Engineer: The target is a SnoaL-like domain-containing protein from Actinomycetes.

Its sequence is MTQRVDLATVMDRLAIDDLITGYAAAVDDADWTGYRALFTPDGRADYRGSGGIEGPAAEVADWLAETLTLFPVRQHLIVNRRVLFREAGGYQESGDGADVRADYVNPMRFATGEDFICGGRYAFAALRTGDGWRLSSVVVEERWRRH

The starting minibinder, 92 residues long, is GLSAILKNSPLPLEFLLDYASAAFAKKADIRASKNLSKEEKRELLKEMIEELEEDKEELVEMAEERGEPEAVANTRAVFDKILKAVKEELAK

Here is the predicted structure of the unmutated complex.
């Protein structure tokens, strides 16, 4: 059976892919203004699965900015991205939503020169807004570390 | 103390990084608390600084006694960053 290509769906997938690539770039480049801009105004990040905090994206950005100074070289490789579009689930929102599951591997270099690597999974939630797609949540679950 | 827990193992960088992650999280929790007065937050941050300085001294001494110069450098680097952040929070 030939699968029909819907241009609007393709454009949404590309935009969501750009959002997640932008997430990795913002963290790796210490662009905390860009990090905040990726989220909806009430968006949240939950890093408790890797030993971090949970909260509004702006508060979590401040925590990341401090914690990640320990790793001046960072490389968030977010791969195996699986996008699942879902219908809006309530009367408060009529826009489209998407869940993204992904794997990650993060090579990093500690400030004194030692390499560090960890890996695990991300769960992203994204919402279509008047300004484009934005993250409403990010959840990390670290599965392994190696020094 | 921490030196007893680590007695029979090298001071791994992973331990220091987990320590730092938890310390930055504790600072963030104190900052965000709606149940603590400003003075209560300041007292907790002062207590945190004292604990951090004690832990730093203990871990540096342990690494020096073991002849582990990389562990000394890593411990100092990690604790100096944490202490700077907590002292800056206290100054607010």

What is the site like?

Analyst: It includes a target helix carrying Glu59, Trp63, Glu66 and Leu70, along with strands and loops bearing Phe71, Phe110, Thr112 and Glu114. All structures and outcomes here come from computation, with nothing measured in an assay. Each candidate is compared with the best design so far, the baseline.

Engineer: What does isoleucine in place of Lys27, in the binder's helix 2, do to the strength of the complex?

Analyst: The starting design has no reliable placement on the target, so the lysine's contacts are unknown. The substitution is predicted to strengthen the complex, and it joins the baseline. Ile27 only grazes target Glu66, so direct contact hardly explains the gain.

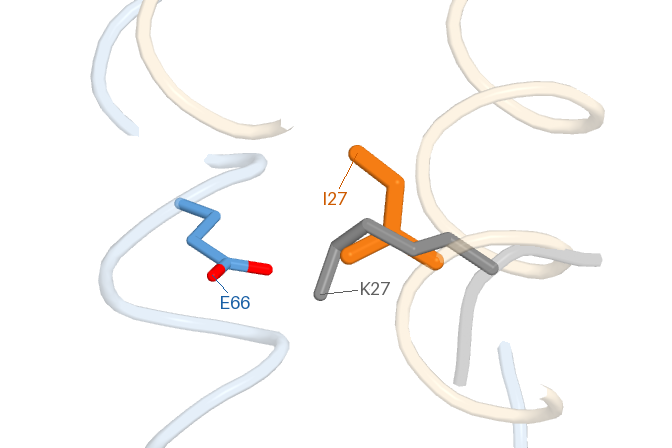
Isoleucine (orange) in place of binder Lys27 (gray), with target Glu66 (blue). In every panel, a dashed line is a polar contact in that particular model; the discussion ignores those that don't recur across predictions.

Engineer: Is alanine in place of Asp29 beneficial, detrimental or neutral? That helix 2 aspartate has no lasting contact with the target.

Analyst: Beneficial in the prediction, and it is kept. Alanine makes no lasting contact either. It favors helices more than aspartate does, so it may steady the binder's fold.

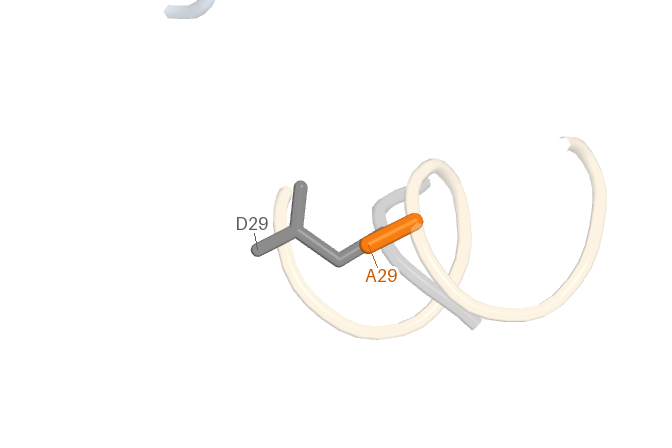
Alanine in place of binder Asp29, with no target residue near enough to draw.

Engineer: Binder Phe24, in helix 2, rests against target Glu66, Thr67 and Leu70. Is binding better with aspartate in its place?

Analyst: No, predicted binding is far worse, and the binder has no dependable placement. Aspartate probably fails because it removes a broad nonpolar surface and puts negative charge near target Glu66.

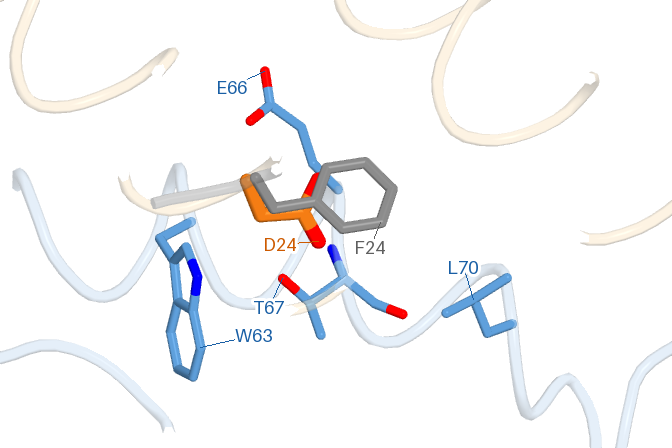
Aspartate in place of binder Phe24, overlaid on the baseline pose, with target Trp63, Glu66, Thr67 and Leu70.

Engineer: What does uncharged asparagine in place of Phe24 do, against that same target patch?

Analyst: It greatly weakens the modelled complex, again leaving the placement uncertain. Charge alone therefore seems insufficient to explain the aspartate result, since both small polar residues give up the ring's packing. Phe24 stays.

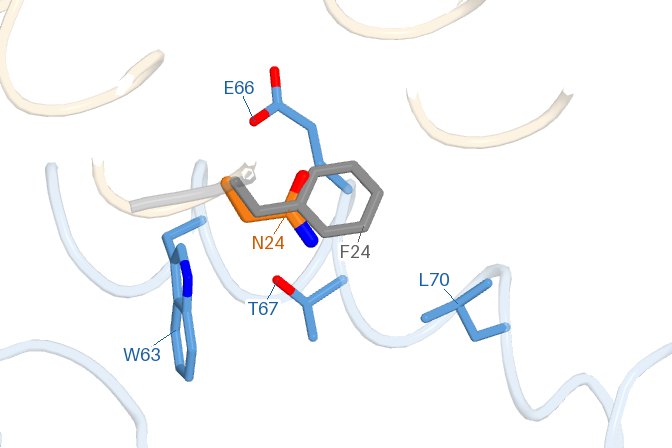
Asparagine in place of binder Phe24, overlaid on the baseline pose, with target Trp63, Glu66, Thr67 and Leu70.

Engineer: Binder Arg31, in helix 2, forms a salt bridge with target Glu66. How would you label histidine in its place?

Analyst: Strongly detrimental, as computed, and no clear binding arrangement emerges. Histidine is shorter and mostly uncharged, so it probably cannot replace that bridge. Arg31 stays.

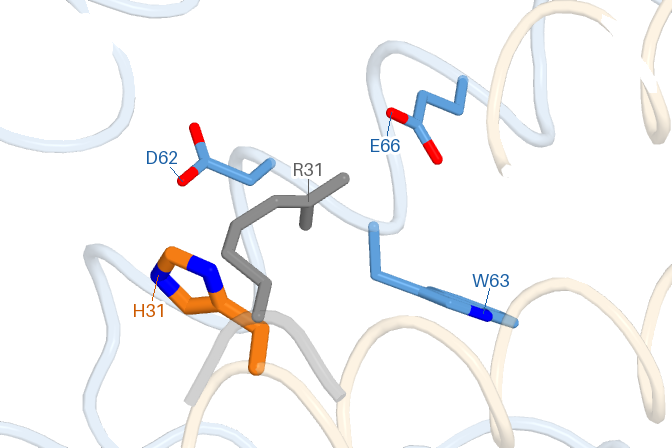
Histidine in place of binder Arg31, with target Asp62, Trp63 and Glu66.

Engineer: Binder Glu70, in helix 4, sits near another negative charge, target Glu114. Does glutamine in its place improve binding?

Analyst: No, predicted binding is about the same, so the baseline stands. Glutamine lies against target Glu114 without the repulsion, which suggests that repulsion costs little.

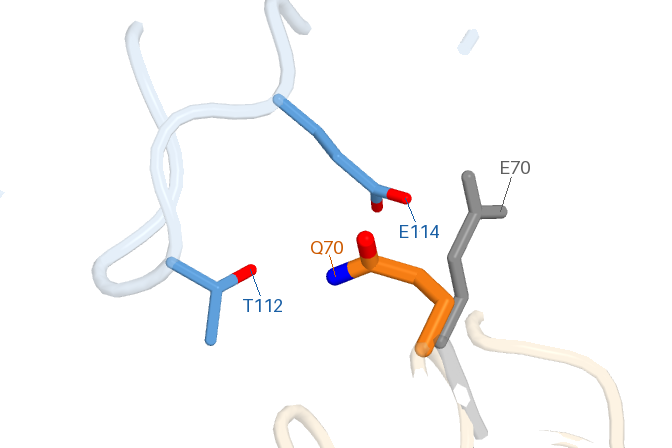
Glutamine in place of binder Glu70, with target Thr112 and Glu114.

Engineer: In the binder's helix 2, Leu17 contacts target Phe71, Phe110 and Phe116, while Ala32 brushes target Glu59. What happens with valine in place of Leu17 and asparagine in place of Ala32?

Analyst: The predicted complex strengthens, and both carry forward. Val17 keeps only Phe71 from that aromatic cluster, Asn32 settles against target Glu59, and binder Asp18 gains a salt bridge to target Arg145. The helix may seat differently, but neither substitution can be credited alone.

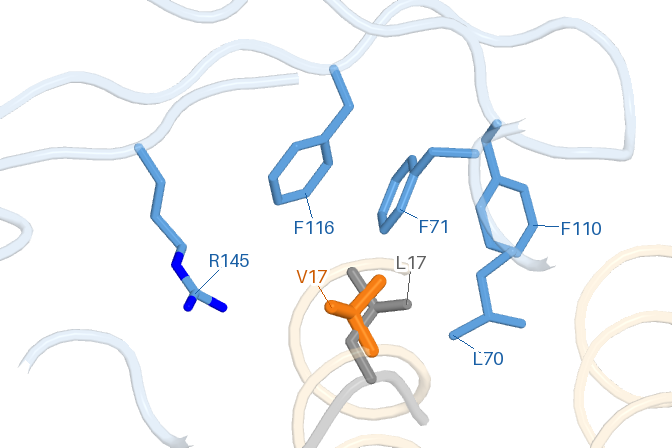
Valine in place of binder Leu17, with target Leu70, Phe71, Phe110, Phe116 and Arg145.

Engineer: Binder Ala77, in helix 4, just reaches target Thr112. Which label fits valine in its place?

Analyst: Beneficial, by prediction, and it enters the baseline. Val77 fits against target Thr112, so its extra methyl groups probably fill space that alanine leaves open.

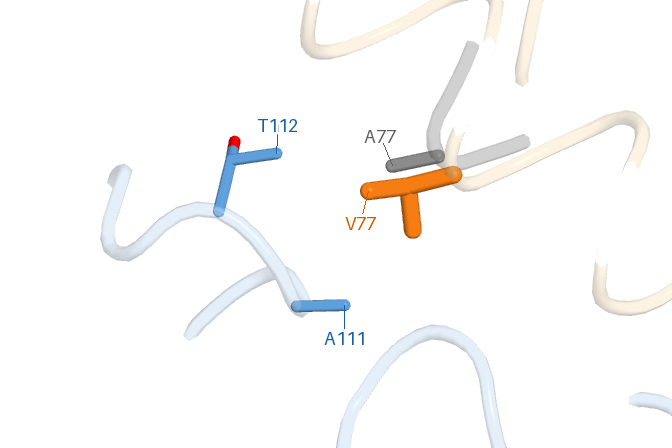
Valine in place of binder Ala77, with target Ala111 and Thr112.

Engineer: In helix 2, binder Ala25 lightly touches target Ile53 and Trp63, and binder Ala28 sits against that tryptophan. Is binding better with glycine in place of Ala25 and glutamine in place of Ala28?

Analyst: No, it is predicted to be worse, and neither is kept. Gly25 retains the light contacts, Gln28 hydrogen-bonds to the backbone of target Glu59, and the backbone of binder Ser21 bonds to target Trp63. However, binder Phe24 loses target Leu70, and binder Ala85 and Glu89 part from target Glu66. Glycine may loosen the helix, or glutamine may displace it.

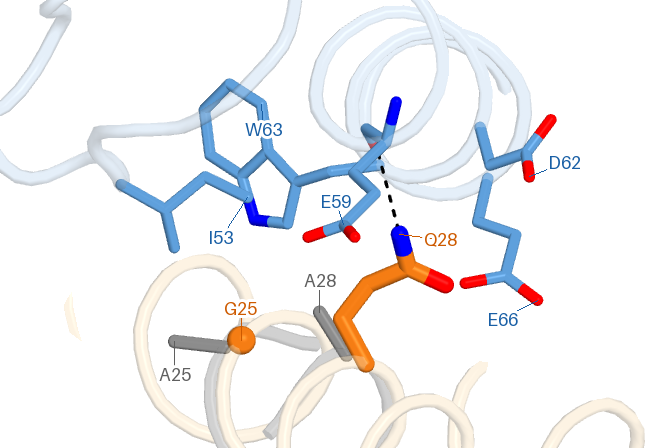
Glycine in place of binder Ala25 and glutamine in place of Ala28, with target Ile53, Glu59, Trp63 and Glu66.

Engineer: Binder Ser21, in helix 2, hydrogen-bonds to the backbone of target Gly51. How would you class alanine in place of Ser21, together with glutamine in place of Glu70, near target Glu114?

Analyst: Neutral in the prediction, so neither is adopted. Ala21 skims target Gly51 and Trp63, Gln70 meets target Glu114, and binder Val17 picks up target Phe116. The serine's hydrogen bond seems dispensable, or its loss is offset.

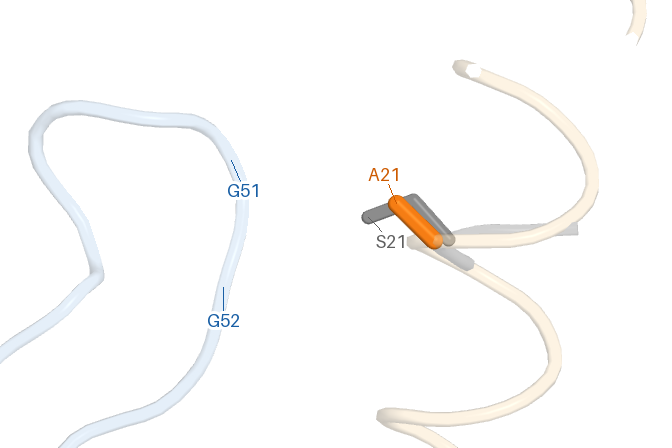
Alanine in place of binder Ser21, with target Gly51 and Gly52.

Engineer: What does leucine in place of Phe24 do to the complex? That is the binder's ring against target Glu66, Thr67 and Leu70.

Analyst: It sharply weakens predicted binding and is dropped. Leu24 holds target Thr67 and Leu70 but not Glu66. Binder Ser21 and Asn74 lose their hydrogen bonds, and helix 4 contacts shift toward target Ala111 and Thr112. With aspartate and asparagine also failing, the position appears to need the ring's size and flat shape as well as nonpolar character.

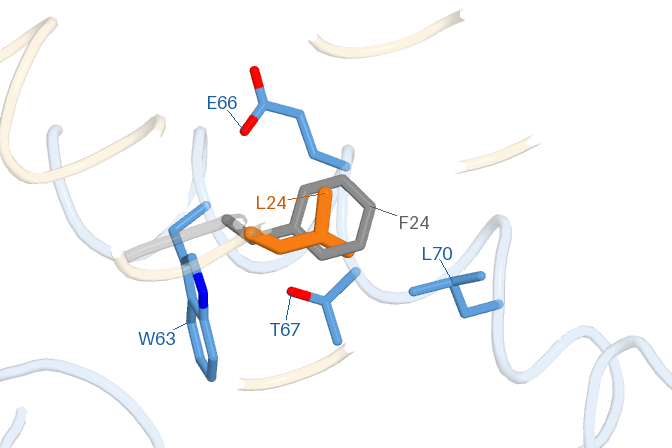
Leucine in place of binder Phe24, with target Trp63, Glu66, Thr67 and Leu70.

Engineer: Does the current baseline bind better with only glutamine in place of Glu70, beside target Glu114?

Analyst: No, computed binding is again about the same, and Glu70 stays. Glutamine contacts target Glu114 as before, and water may screen these charges enough that removing one matters little.

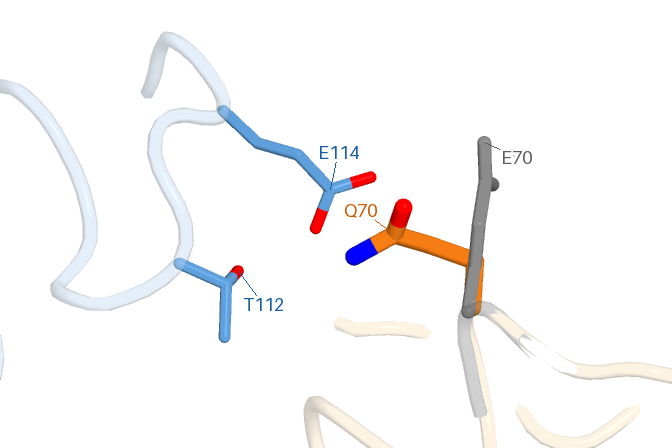
Glutamine in place of binder Glu70, beside target Thr112 and Glu114.

Engineer: Binder Ser21 bonds to target Gly51, and binder Ala28 rests on target Trp63. Is alanine in place of Ser21, plus glutamine in place of Ala28, helpful, harmful or neutral?

Analyst: Harmful, as modelled, so the baseline holds. The Ala21 backbone hydrogen-bonds to target Trp63, and Gln28 to the backbone of target Glu59. But binder Phe24, Asn32 and Ala85 lose their packing against target Leu70, Glu59 and Glu66, respectively. Since Ala21 is tolerated in the earlier pairing and both Gln28 candidates suffer, glutamine's bulk is the likelier cause.

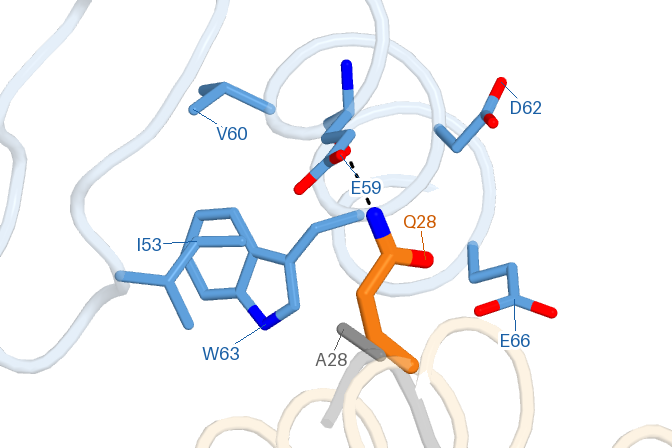
Glutamine in place of binder Ala28, with target Ile53, Glu59, Trp63 and Glu66.

Engineer: Binder Ile27 only grazes target Glu66. Is binding better with lysine in place of Ile27, restoring the starting residue?

Analyst: No, it is predicted to be far worse, so Ile27 stays. Lys27 forms a salt bridge with target Glu66, but binder Arg31 loses its own, while binder Phe24 loses target Leu70 and binder Ala28 loses target Trp63. Lysine may compete with the arginine and pull the helix out of position, which would also explain the earlier gain from isoleucine.

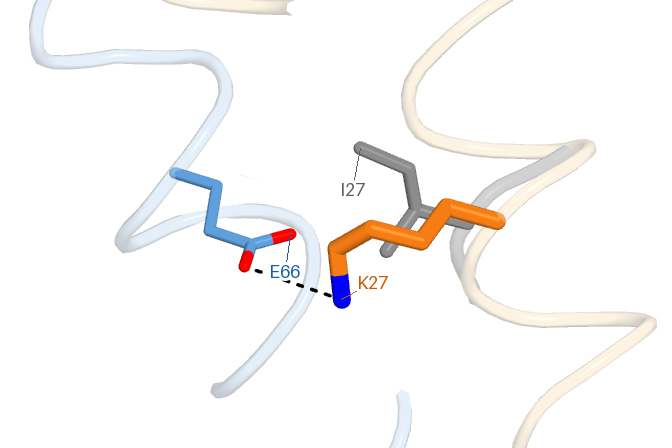
Lysine in place of binder Ile27, with target Glu66.

Engineer: Binder Leu13, in helix 2, lies against target Phe110 and Glu114. What does lysine in its place do to the complex?

Analyst: It weakens the predicted complex and is not kept. Lys13 touches target Glu114 without a salt bridge, and both it and binder Asn74 lose target Phe110. Nonpolar cover for that ring probably matters more than an opposite charge near the glutamate.

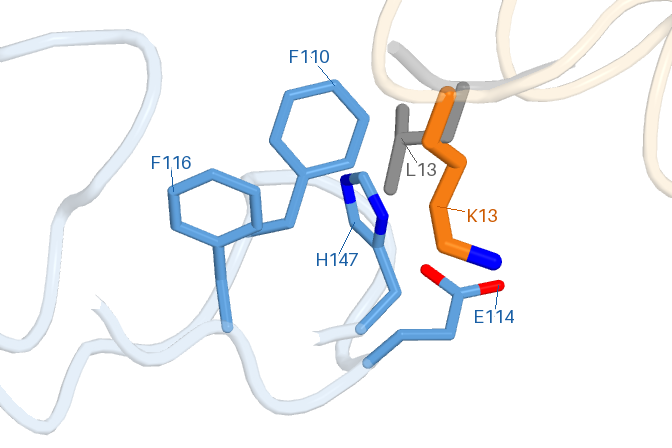
Lysine in place of binder Leu13, with target Phe110, Glu114, Phe116 and His147.

Engineer: Binder Lys81, in helix 4, leans on target Thr69 and Leu70. Which label does methionine in its place get?

Analyst: Severely detrimental in the prediction, so Lys81 stays. Methionine keeps the same neighbors, binder Glu14 gains contact with target Arg145, and binder Ala85 loses target Glu66. These changes do not readily explain so large a drop, though lysine's charge may suit the acidic target helix.

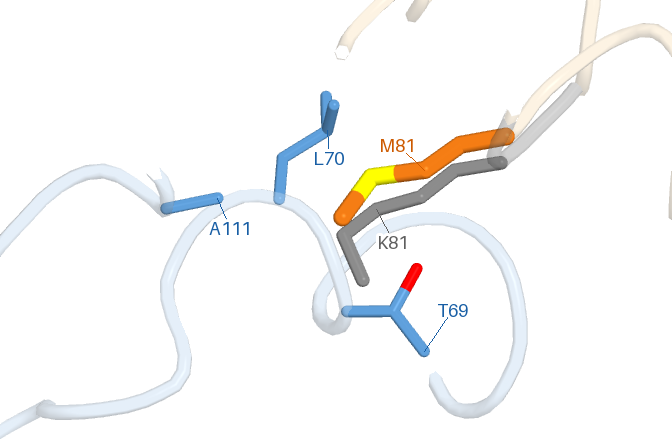
Methionine in place of binder Lys81, with target Thr69, Leu70 and Ala111.

Engineer: Which design is best overall?

Analyst: The binder carrying Val17, Ile27, Ala29, Asn32 and Val77. It is predicted to bind far better than the start, with a confidently modelled interface.

Its sequence is GLSAILKNSPLPLEFLVDYASAAFAKIAAIRNSKNLSKEEKRELLKEMIEELEEDKEELVEMAEERGEPEAVANTRVVFDKILKAVKEELAK

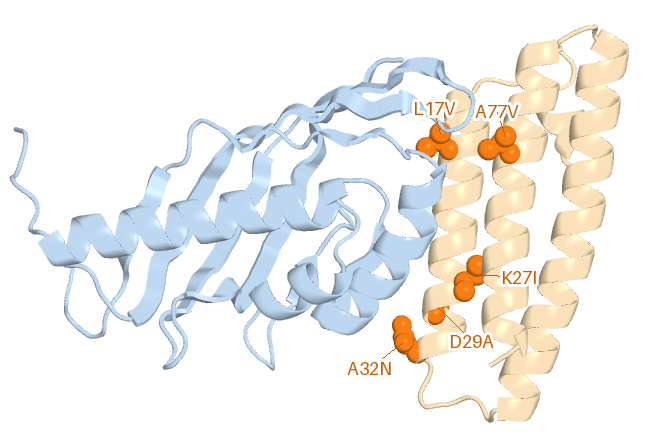
The whole final complex, with the target pale blue, the binder pale orange and side chains that differ from the start as orange spheres.

Engineer: So what does this target want from a binder?

Analyst: The predictions favor an interface carried by the binder's helices 2 and 4. On helix 2, they favor aromatic Phe24 against the target helix, Arg31 paired with target Glu66, nonpolar Leu13 on target Phe110, and probably a small residue at 28 against target Trp63. Isoleucine suits position 27 and alanine position 29, while Val17 and Asn32 are supported only as a pair. On helix 4, they favor Val77 against target Thr112 and lysine at 81.

They disfavor smaller side chains at binder position 24, histidine at 31, lysine at 13 or 27, methionine at 81 and probably glutamine at 28. Neutralizing binder Glu70 brings no notable gain. Here, keeping the existing packing and the Arg31 bridge is expected to serve better than adding a polar contact that disturbs them.